# Changing a nanobody against a DUF2071 protein

The target is a DUF2071 domain-containing protein from Bacillales.

Target sequence: MRPWVMTQEWRDVLFLHWPVSAKDIRDHIPSELKLDLYDNMAWLGLVSFQVKGNRPRLVPPIPGLSSYLELNVRTYVSYKGKSGVFFFSLDANNPVIVKLATIGNFLPYRQANIHLQKRNNIFSVSSKVSNANSIPETLITSFEPMPEIMEGTSLERWLTERYCLWTKINNDLYRVDIWHAPWKLQNVKGGVVENSMASFLKGDYQKNPPIAHYSKRKKVRSYLPIKEK

Starting nanobody, numbered sequentially along the chain: QVQLVESGGGLVQPGGSLRLSCAASGFTFSDYWMTWVRQAPGKGPEWIATITSSGFTFYADSTKGRFTISRDNAKNTLYLQMTSLKPEDTALYYCARNSGFGYRALDFDYRGPGTQVTVSS

The predicted pose of the binder on its target:
């Protein structure tokens, strides 16, 4: 077993998911990756969280690099029987993290103004991509987690129990394996106030409410990228 | 005023089928996700199935493959087709209108009075 190379903790994780037509997503993912379907639909995920304690193995957290807010946009894929995530974008409110993560164009990080507030068990998340020469992408949502940790349905496990990601760099496909314990999901109530994320998609998925899930905290470890053959 | 009225319940033998209906009025039915919930005597409510405004469906694991949720937006009606019924399906079944993230949270802004389904050998 290879040692892990990075660790971080995700806090106040909000999962938002929409079923979308496979034909609307297929051309936006690498041809080597199989688009995973559940009940004949692809799924778009928008996931928001706080990152804490971000650090390489054997290195203490460095102030300015260890904490940030993230909003990522993803879909679910497989390669040679292994299931995982493909990221369309990862927005972060830390410009140094964005700079470091975009070296070599490894992951599609973008700078965004992201805010998280909690008042009386109600969270408010807002995100707006910074300094875009194109139409800005925005998410504004509020949510209240329900107190009970659920046993996940088959769909919820299919959406969240993902243990790798793929990215394509210069015609090469790379996998990053990820460790985390199984998710402890809570139901949420609330809604989306504004959503223009994933603007590349045909159709108006934003007109439909998402399904939503919350998790308070998840320790995550990632491994050195592997070039897929 | 928003109203949801269920019908189609009754007594059925194990292995049988029933089709439940929920007539909706007082709102733009096609804009809302709709959900079926059941509650057996002495138990808490159990989410059964949800259908989105666009017609996509989610099912509880206990009923997936046996129950089918559907909607007819022209008739403002929600349906639940139940097959291969078991005694443990005995419950009061009611429809509910989702608000925002009201999927499995059972946080609905409106619900009907329900229709009784009894599966008895």
């Amino acid at each position: 077993m290879r040692p892990w190379v990075m660790t971080q903790e995700w806090r106040d994780v909000l999962f938002l998911h929409w079923p979308v037509s496979a034909k609307d997503i297929r051309d936006h993912i690498p041809s080597e990756l199989k688009l995973d379907l559940y009940d004949n639909m692809a799924w778009l995920g928008l996931v928001s969280f706080q990152v804490k304690g971000n650090r390489p193995r054997l290195v203490p957290p460095i102030p300015g690099l260890s904490s940030y807010l993230e909003l990522n946009v993803r879909t679910y894929v497989s390669y040679k029987g292994k299931s995982g995530v493909f990221f369309f974008s990862l927005d972060a409110n830390n410009p140094v993290i964005v700079k470091l993560a975009t070296i070599g164009n490894f992951l599609p990080y973008r700078q965004a103004n992201i805010h998280l507030q909690k008042r009386n068990n109600i969270f408010s998340v807002s995100s707006k991509v910074s300094n875009a020469n194109s139409i800005p992408e925005t998410l504004i949502t509020s949510f209240e987690p329900m107190p009970e940790i659920m046993e996940g349905t088959s769909l919820e496990r299919w959406l969240t129990e993902r243990y790798c990601l793929w990215t394509k760099i210069n015609n090469d496909l790379y996998r990053v394996d990820i460790w985390h314990a199984p998710w402890k999901l809570q139901n949420v109530k609330g809604g989306v106030v504004e959503n223009s994320m994933a603007s590349f998609l045909k159709g108006d998925y934003q007109k439909n409410p998402p399904i939503a899930h919350y998790s308070k905290r998840k320790k995550v470890r990632s491994y050195l990228p592997i070039k897929e053959k | 005023q928003v109203q949801l009225v269920e019908s189609g319940g009754g007594l059925v033998q194990p292995g049988g089928s029933l089709r439940l209906s929920c007539a909706a009025s007082g709102f733009t039915f096609s804009d809302y996700w709709m959900t079926w919930v059941r509650q057996a005597p002495g138990k808490g409510p159990e989410w059964i199935a949800t259908i989105t405004s666009s017609g996509f469906t989610f099912y509880a694991d206990s009923t997936k493959g046996r129950f089918t949720i559907s909607r007819d937006n022209a008739k403002n009606t929600l349906y639940l087709q139940m097959t291969s019924l078991k005694p443990e399906d005995t419950a009061l079944y009611y429809c509910a209108r989702n608000s925002g993230f009201g999927y499995r949270a059972l946080d609905f802004d409106y619900r009907g009075p329900g229709t009784q389904v009894t599966v008895s050998s």

All structures and effects on binding described here come from computational prediction, not laboratory measurement.

## Candidate 1

S54->F + F101->V is predicted to destabilize the complex greatly, so the starting design remains the incumbent. In the binder's CDR3, F101 lies against target L16, the V188 to V192 strand, P210 and A212, and forms a backbone hydrogen bond with target G190. In CDR2, S54 only grazes target N208. The candidate cannot be placed reliably on the target. Valine may be too small to replace the ring, but neither change is isolated.

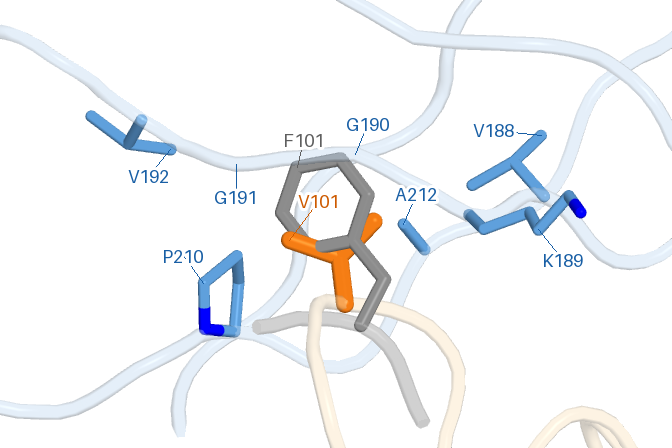
F101->V, with the old side chain gray, the new one orange, and target V188 to V192, P210 and A212 blue. These views use one predicted model apiece and draw its polar contacts as dashes; the text counts only contacts that most of the models share.

## Candidate 2

S54->G weakens predicted affinity and is discarded. Serine's faint contact with target loop residue N208 gives way to no consistent contact. Glycine may also make CDR2 more flexible.

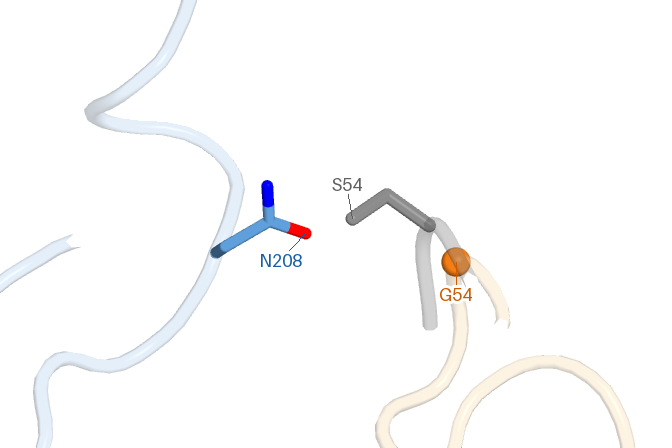
S54->G beside target N208.

## Candidate 3

Introduce F58->H + G100->D and modelled binding declines, so the incumbent stays. In CDR2, F58 rests against target W43, L155 and I211, while G100 in CDR3 brushes target G190 and P209. The candidate's placement is uncertain. A more polar ring may suit the hydrophobic patch poorly, or aspartate may be hard to accommodate.

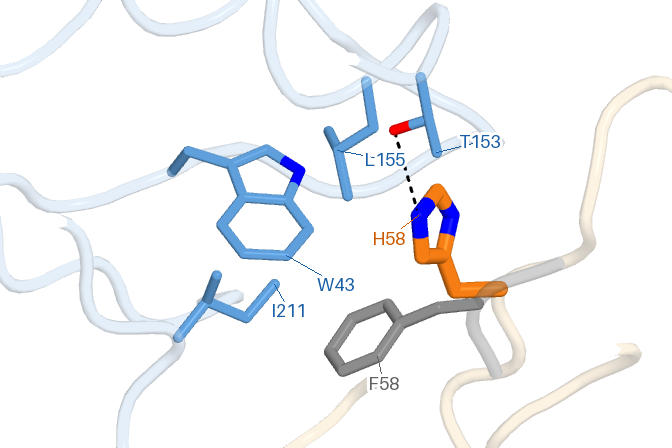
F58->H with target W43, T153, L155 and I211.

## Candidate 4

Under F101->L, predicted affinity hardly moves, and the incumbent keeps phenylalanine. Leucine retains target V188, G190, G191, P210 and A212, including the backbone bond to G190, but loses L16, K189 and V192. Elsewhere, binder G102 gains a backbone hydrogen bond with target V188, and binder D107 loses contact with target K189. An aromatic ring therefore seems optional at position 101.

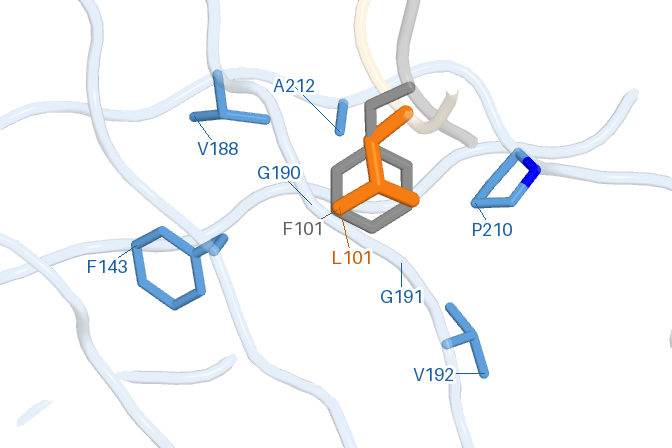
F101->L with target F143, V188, G190 to V192, P210 and A212.

## Candidate 5

With Y103->S + A105->P, computed binding deteriorates sharply, and the pair is dropped. In the incumbent's CDR3, Y103 meets target I211 and A105 meets target N187. No dependable arrangement emerges for the candidate. Serine removes a ring, while proline restricts the backbone, and either could matter.

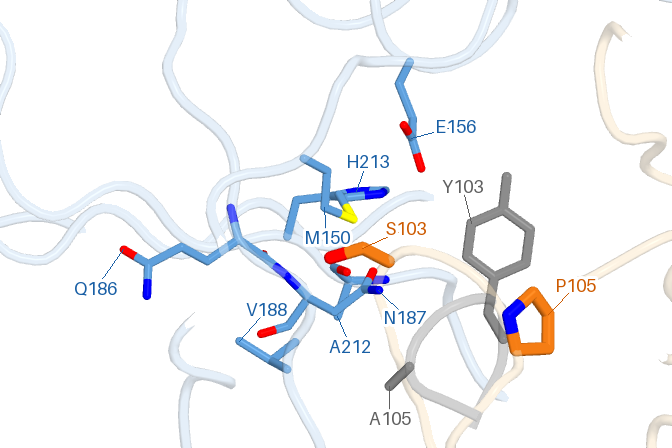
Y103->S + A105->P, overlaid on the incumbent's pose, with target M150, E156, Q186 to V188, A212 and H213.

## Candidate 6

Y103->F + A105->P has far lower predicted affinity than the incumbent and is also dropped. Phenylalanine preserves the ring that meets target I211, yet placement remains uncertain. Suspicion falls on the proline shared with candidate 5, although both candidates also lose the tyrosine hydroxyl.

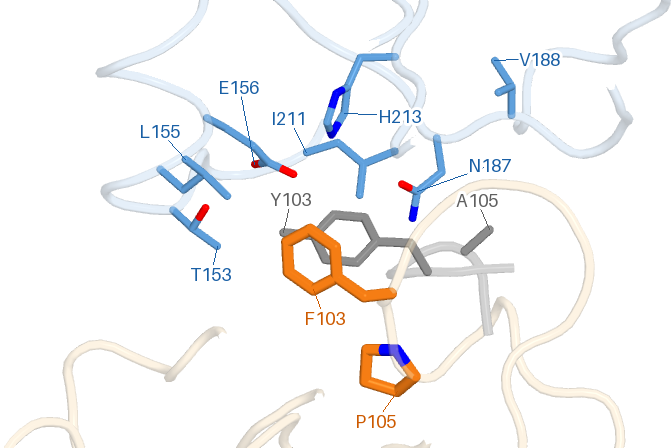
Y103->F + A105->P with target T153, L155, E156, N187, V188, I211 and H213.

## Candidate 7

G100->Y + R104->Y strongly destabilizes the modelled complex, leaving the incumbent in place. In CDR3, R104 forms a salt bridge with target helix residue E156, hydrogen bonds to the target's E151 backbone, and contacts target T153 and N187. Tyrosine cannot supply that charge, and a ring replacing binder G100 may crowd target G190 and P209. Without a reliable structure, both explanations remain inferences.

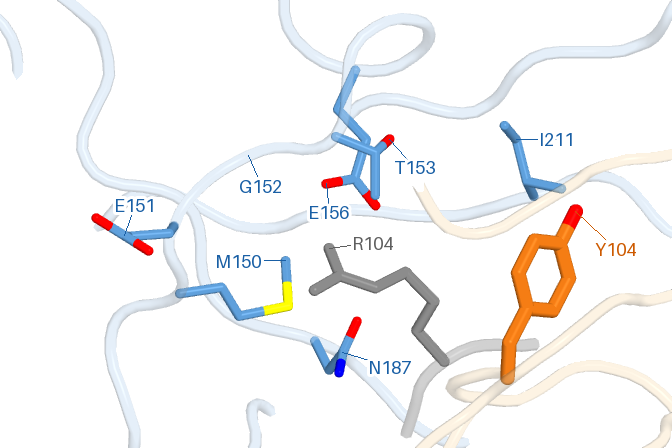
R104->Y, overlaid on the incumbent's pose, with target M150 to T153, E156, N187 and I211.

## Candidate 8

S53->N + F101->W improves predicted affinity, and both changes enter the new incumbent. Tryptophan keeps most of phenylalanine's neighbours and reaches target F143, although the target K189 contact and G190 backbone bond disappear. In CDR2, serine's hydrogen bond to target N208 gives way to glancing contacts with N208 and P209. Fuller occupation of the hydrophobic site by the larger ring is a plausible explanation, but neither change is tested alone.

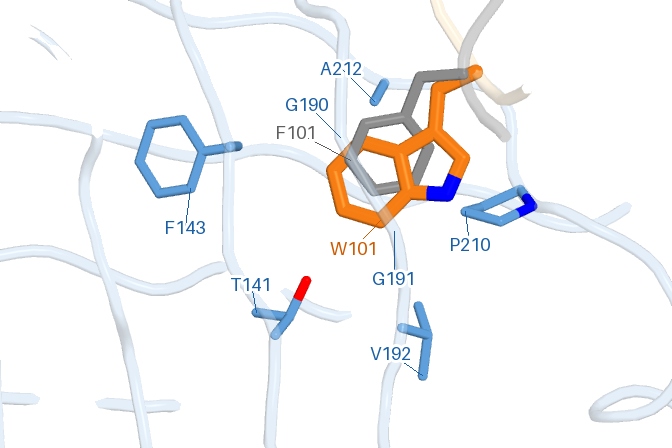
F101->W with target T141, F143, G190 to V192, P210 and A212.

## Candidate 9

Introducing W33->F + S54->G brings a steep decline in expected binding, and neither change is kept. In CDR1, W33 covers target P209 and I211, while binder S54 still skims target N208. The candidate has no trustworthy placement. A smaller ring may cover that nonpolar surface less well, but S54->G is already unfavorable alone in the starting design.

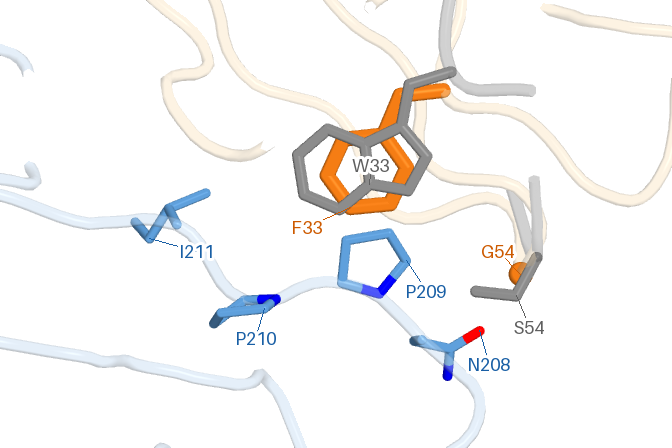
W33->F + S54->G with target N208 to I211.

## Candidate 10

Under R104->I, predicted affinity falls a long way, so arginine stays. It lies along target M150 and T153, bonds to the target's E151 backbone and pairs with E156. With isoleucine, the binding geometry becomes uncertain. This single change suggests that the site depends on arginine's reach, charge or hydrogen bonding, which a shorter hydrocarbon cannot supply.

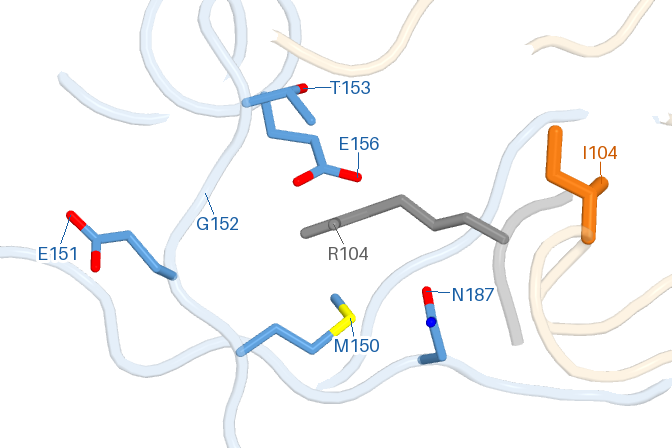
R104->I, overlaid on the incumbent's pose, with target M150 to T153, E156 and N187.

## Candidate 11

With S54->I, modelled binding deteriorates relative to the incumbent, and serine is retained. Isoleucine makes fuller contact with target N208 than serine does, so the contacts do not explain the loss. A small polar residue may simply suit this CDR2 position better.

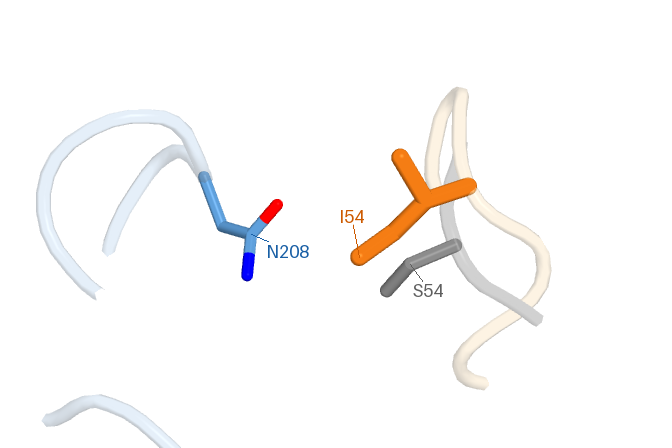
S54->I beside target N208.

## Candidate 12

W101->Q + Y103->N shows greatly decreased predicted affinity and is set aside. Binder W101 occupies the site lined by target L16, F143 and V192, while binder Y103 contacts target I211 and now hydrogen bonds to target E156. The candidate cannot be positioned with confidence. Replacing both rings with polar amides probably sacrifices hydrophobic burial, though their separate effects are unknown.

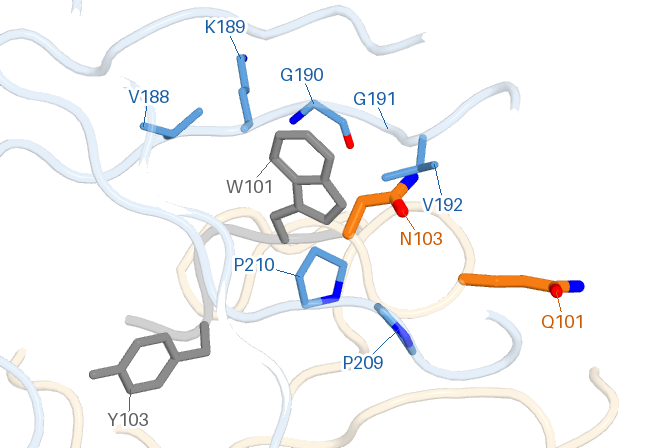
W101->Q + Y103->N, overlaid on the incumbent's pose, with target V188 to V192, P209 and P210.

## Candidate 13

F56->T + R104->N is predicted to destabilize the complex severely, so the incumbent stands. In CDR2, F56 sits against target P19, D39, M41 and W43, a surface that threonine would probably cover poorly. Asparagine cannot reproduce arginine's salt bridge with target E156. The new contacts are unresolved, and the loss cannot be assigned to either change.

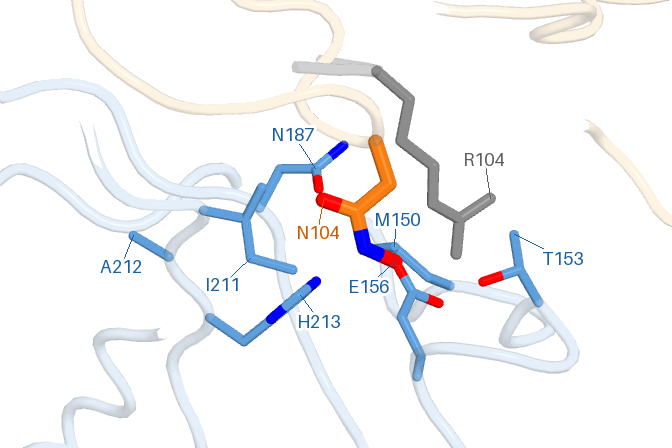
R104->N with target M150, T153, E156, N187 and I211 to H213.

## Candidate 14

N53->Q + R104->H greatly weakens computed affinity and is not carried forward. Binder N53 has only marginal contact with target N208 and P209, whereas binder R104 engages target E151 and E156 directly. No reliable complex emerges. Histidine, shorter than arginine and mostly neutral, is the likelier cause given candidate 10, but glutamine may contribute.

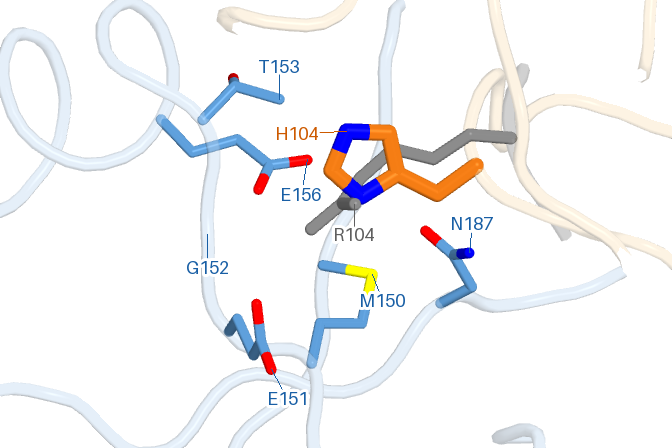
R104->H with target M150 to T153, E156 and N187.

## Candidate 15

Introduce G102->A and predicted binding improves greatly, making this candidate the incumbent. In CDR3, glycine's backbone hydrogen bond with target V188 is replaced by alanine's contact with target N187. Binder W101 gains backbone hydrogen bonds with target P210 and A212, and binder Y103 gains a hydrogen bond to target T153. Binder D61 and A105 lose contacts with target T153 and N187, respectively.

Alanine permits fewer backbone conformations than glycine, so its methyl group may favor a loop shape that positions the neighbouring residues better.

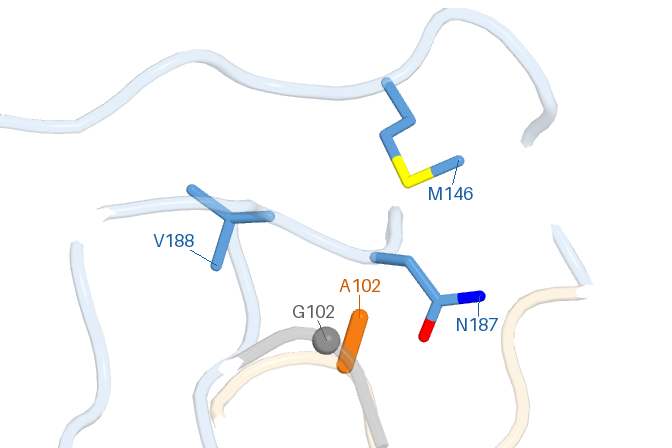
G102->A with target M146, N187 and V188.

## The resulting design

Candidate 15 is the overall best, carrying S53->N + F101->W + G102->A. Its interface is modelled with confidence, and its predicted binding is far better than that of the starting design.

Final sequence: QVQLVESGGGLVQPGGSLRLSCAASGFTFSDYWMTWVRQAPGKGPEWIATITNSGFTFYADSTKGRFTISRDNAKNTLYLQMTSLKPEDTALYYCARNSGWAYRALDFDYRGPGTQVTVSS

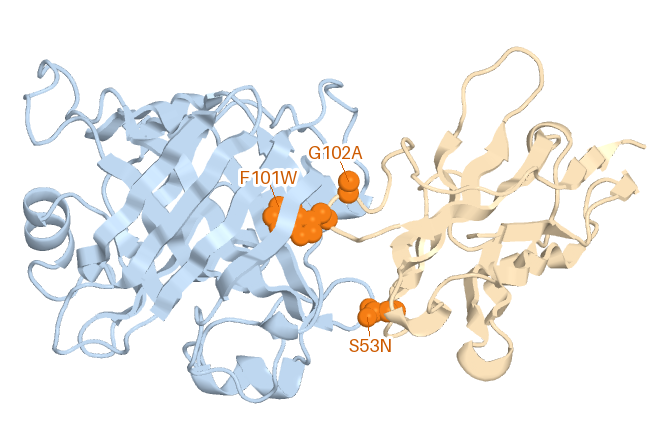
The whole final complex, with the target pale blue, the binder pale orange and the side chains of S53->N + F101->W + G102->A as orange spheres.

## What this target wants from a binder

In CDR3, the predictions favor a sizeable hydrophobic residue at 101, facing target L16, F143, V188 and A212. Leucine roughly matches phenylalanine, and tryptophan is favored in combination with binder N53. Alanine at 102 has the clearest individual benefit. Beside it, tyrosine at 103 offers a ring to target I211 and hydrogen bonds to T153 and E156, while arginine at 104 supplies a long, positive partner for target E156.

The favored design also retains aromatic cover from binder W33 over target P209 and I211, binder F56 over target P19, M41 and W43, and binder F58 over target W43, L155 and I211. None of these is changed alone. Binder D61 and K64 in the framework and D107 in CDR3 form salt bridges with target R157, D39 and K189, respectively, though their importance is untested.

The predictions argue against isoleucine in place of binder R104, and against glycine or isoleucine in place of binder S54. Less directly, the paired changes discourage other replacements of R104, smaller or more polar substitutes for the interface aromatics, aspartate or tyrosine at 100, and proline at 105.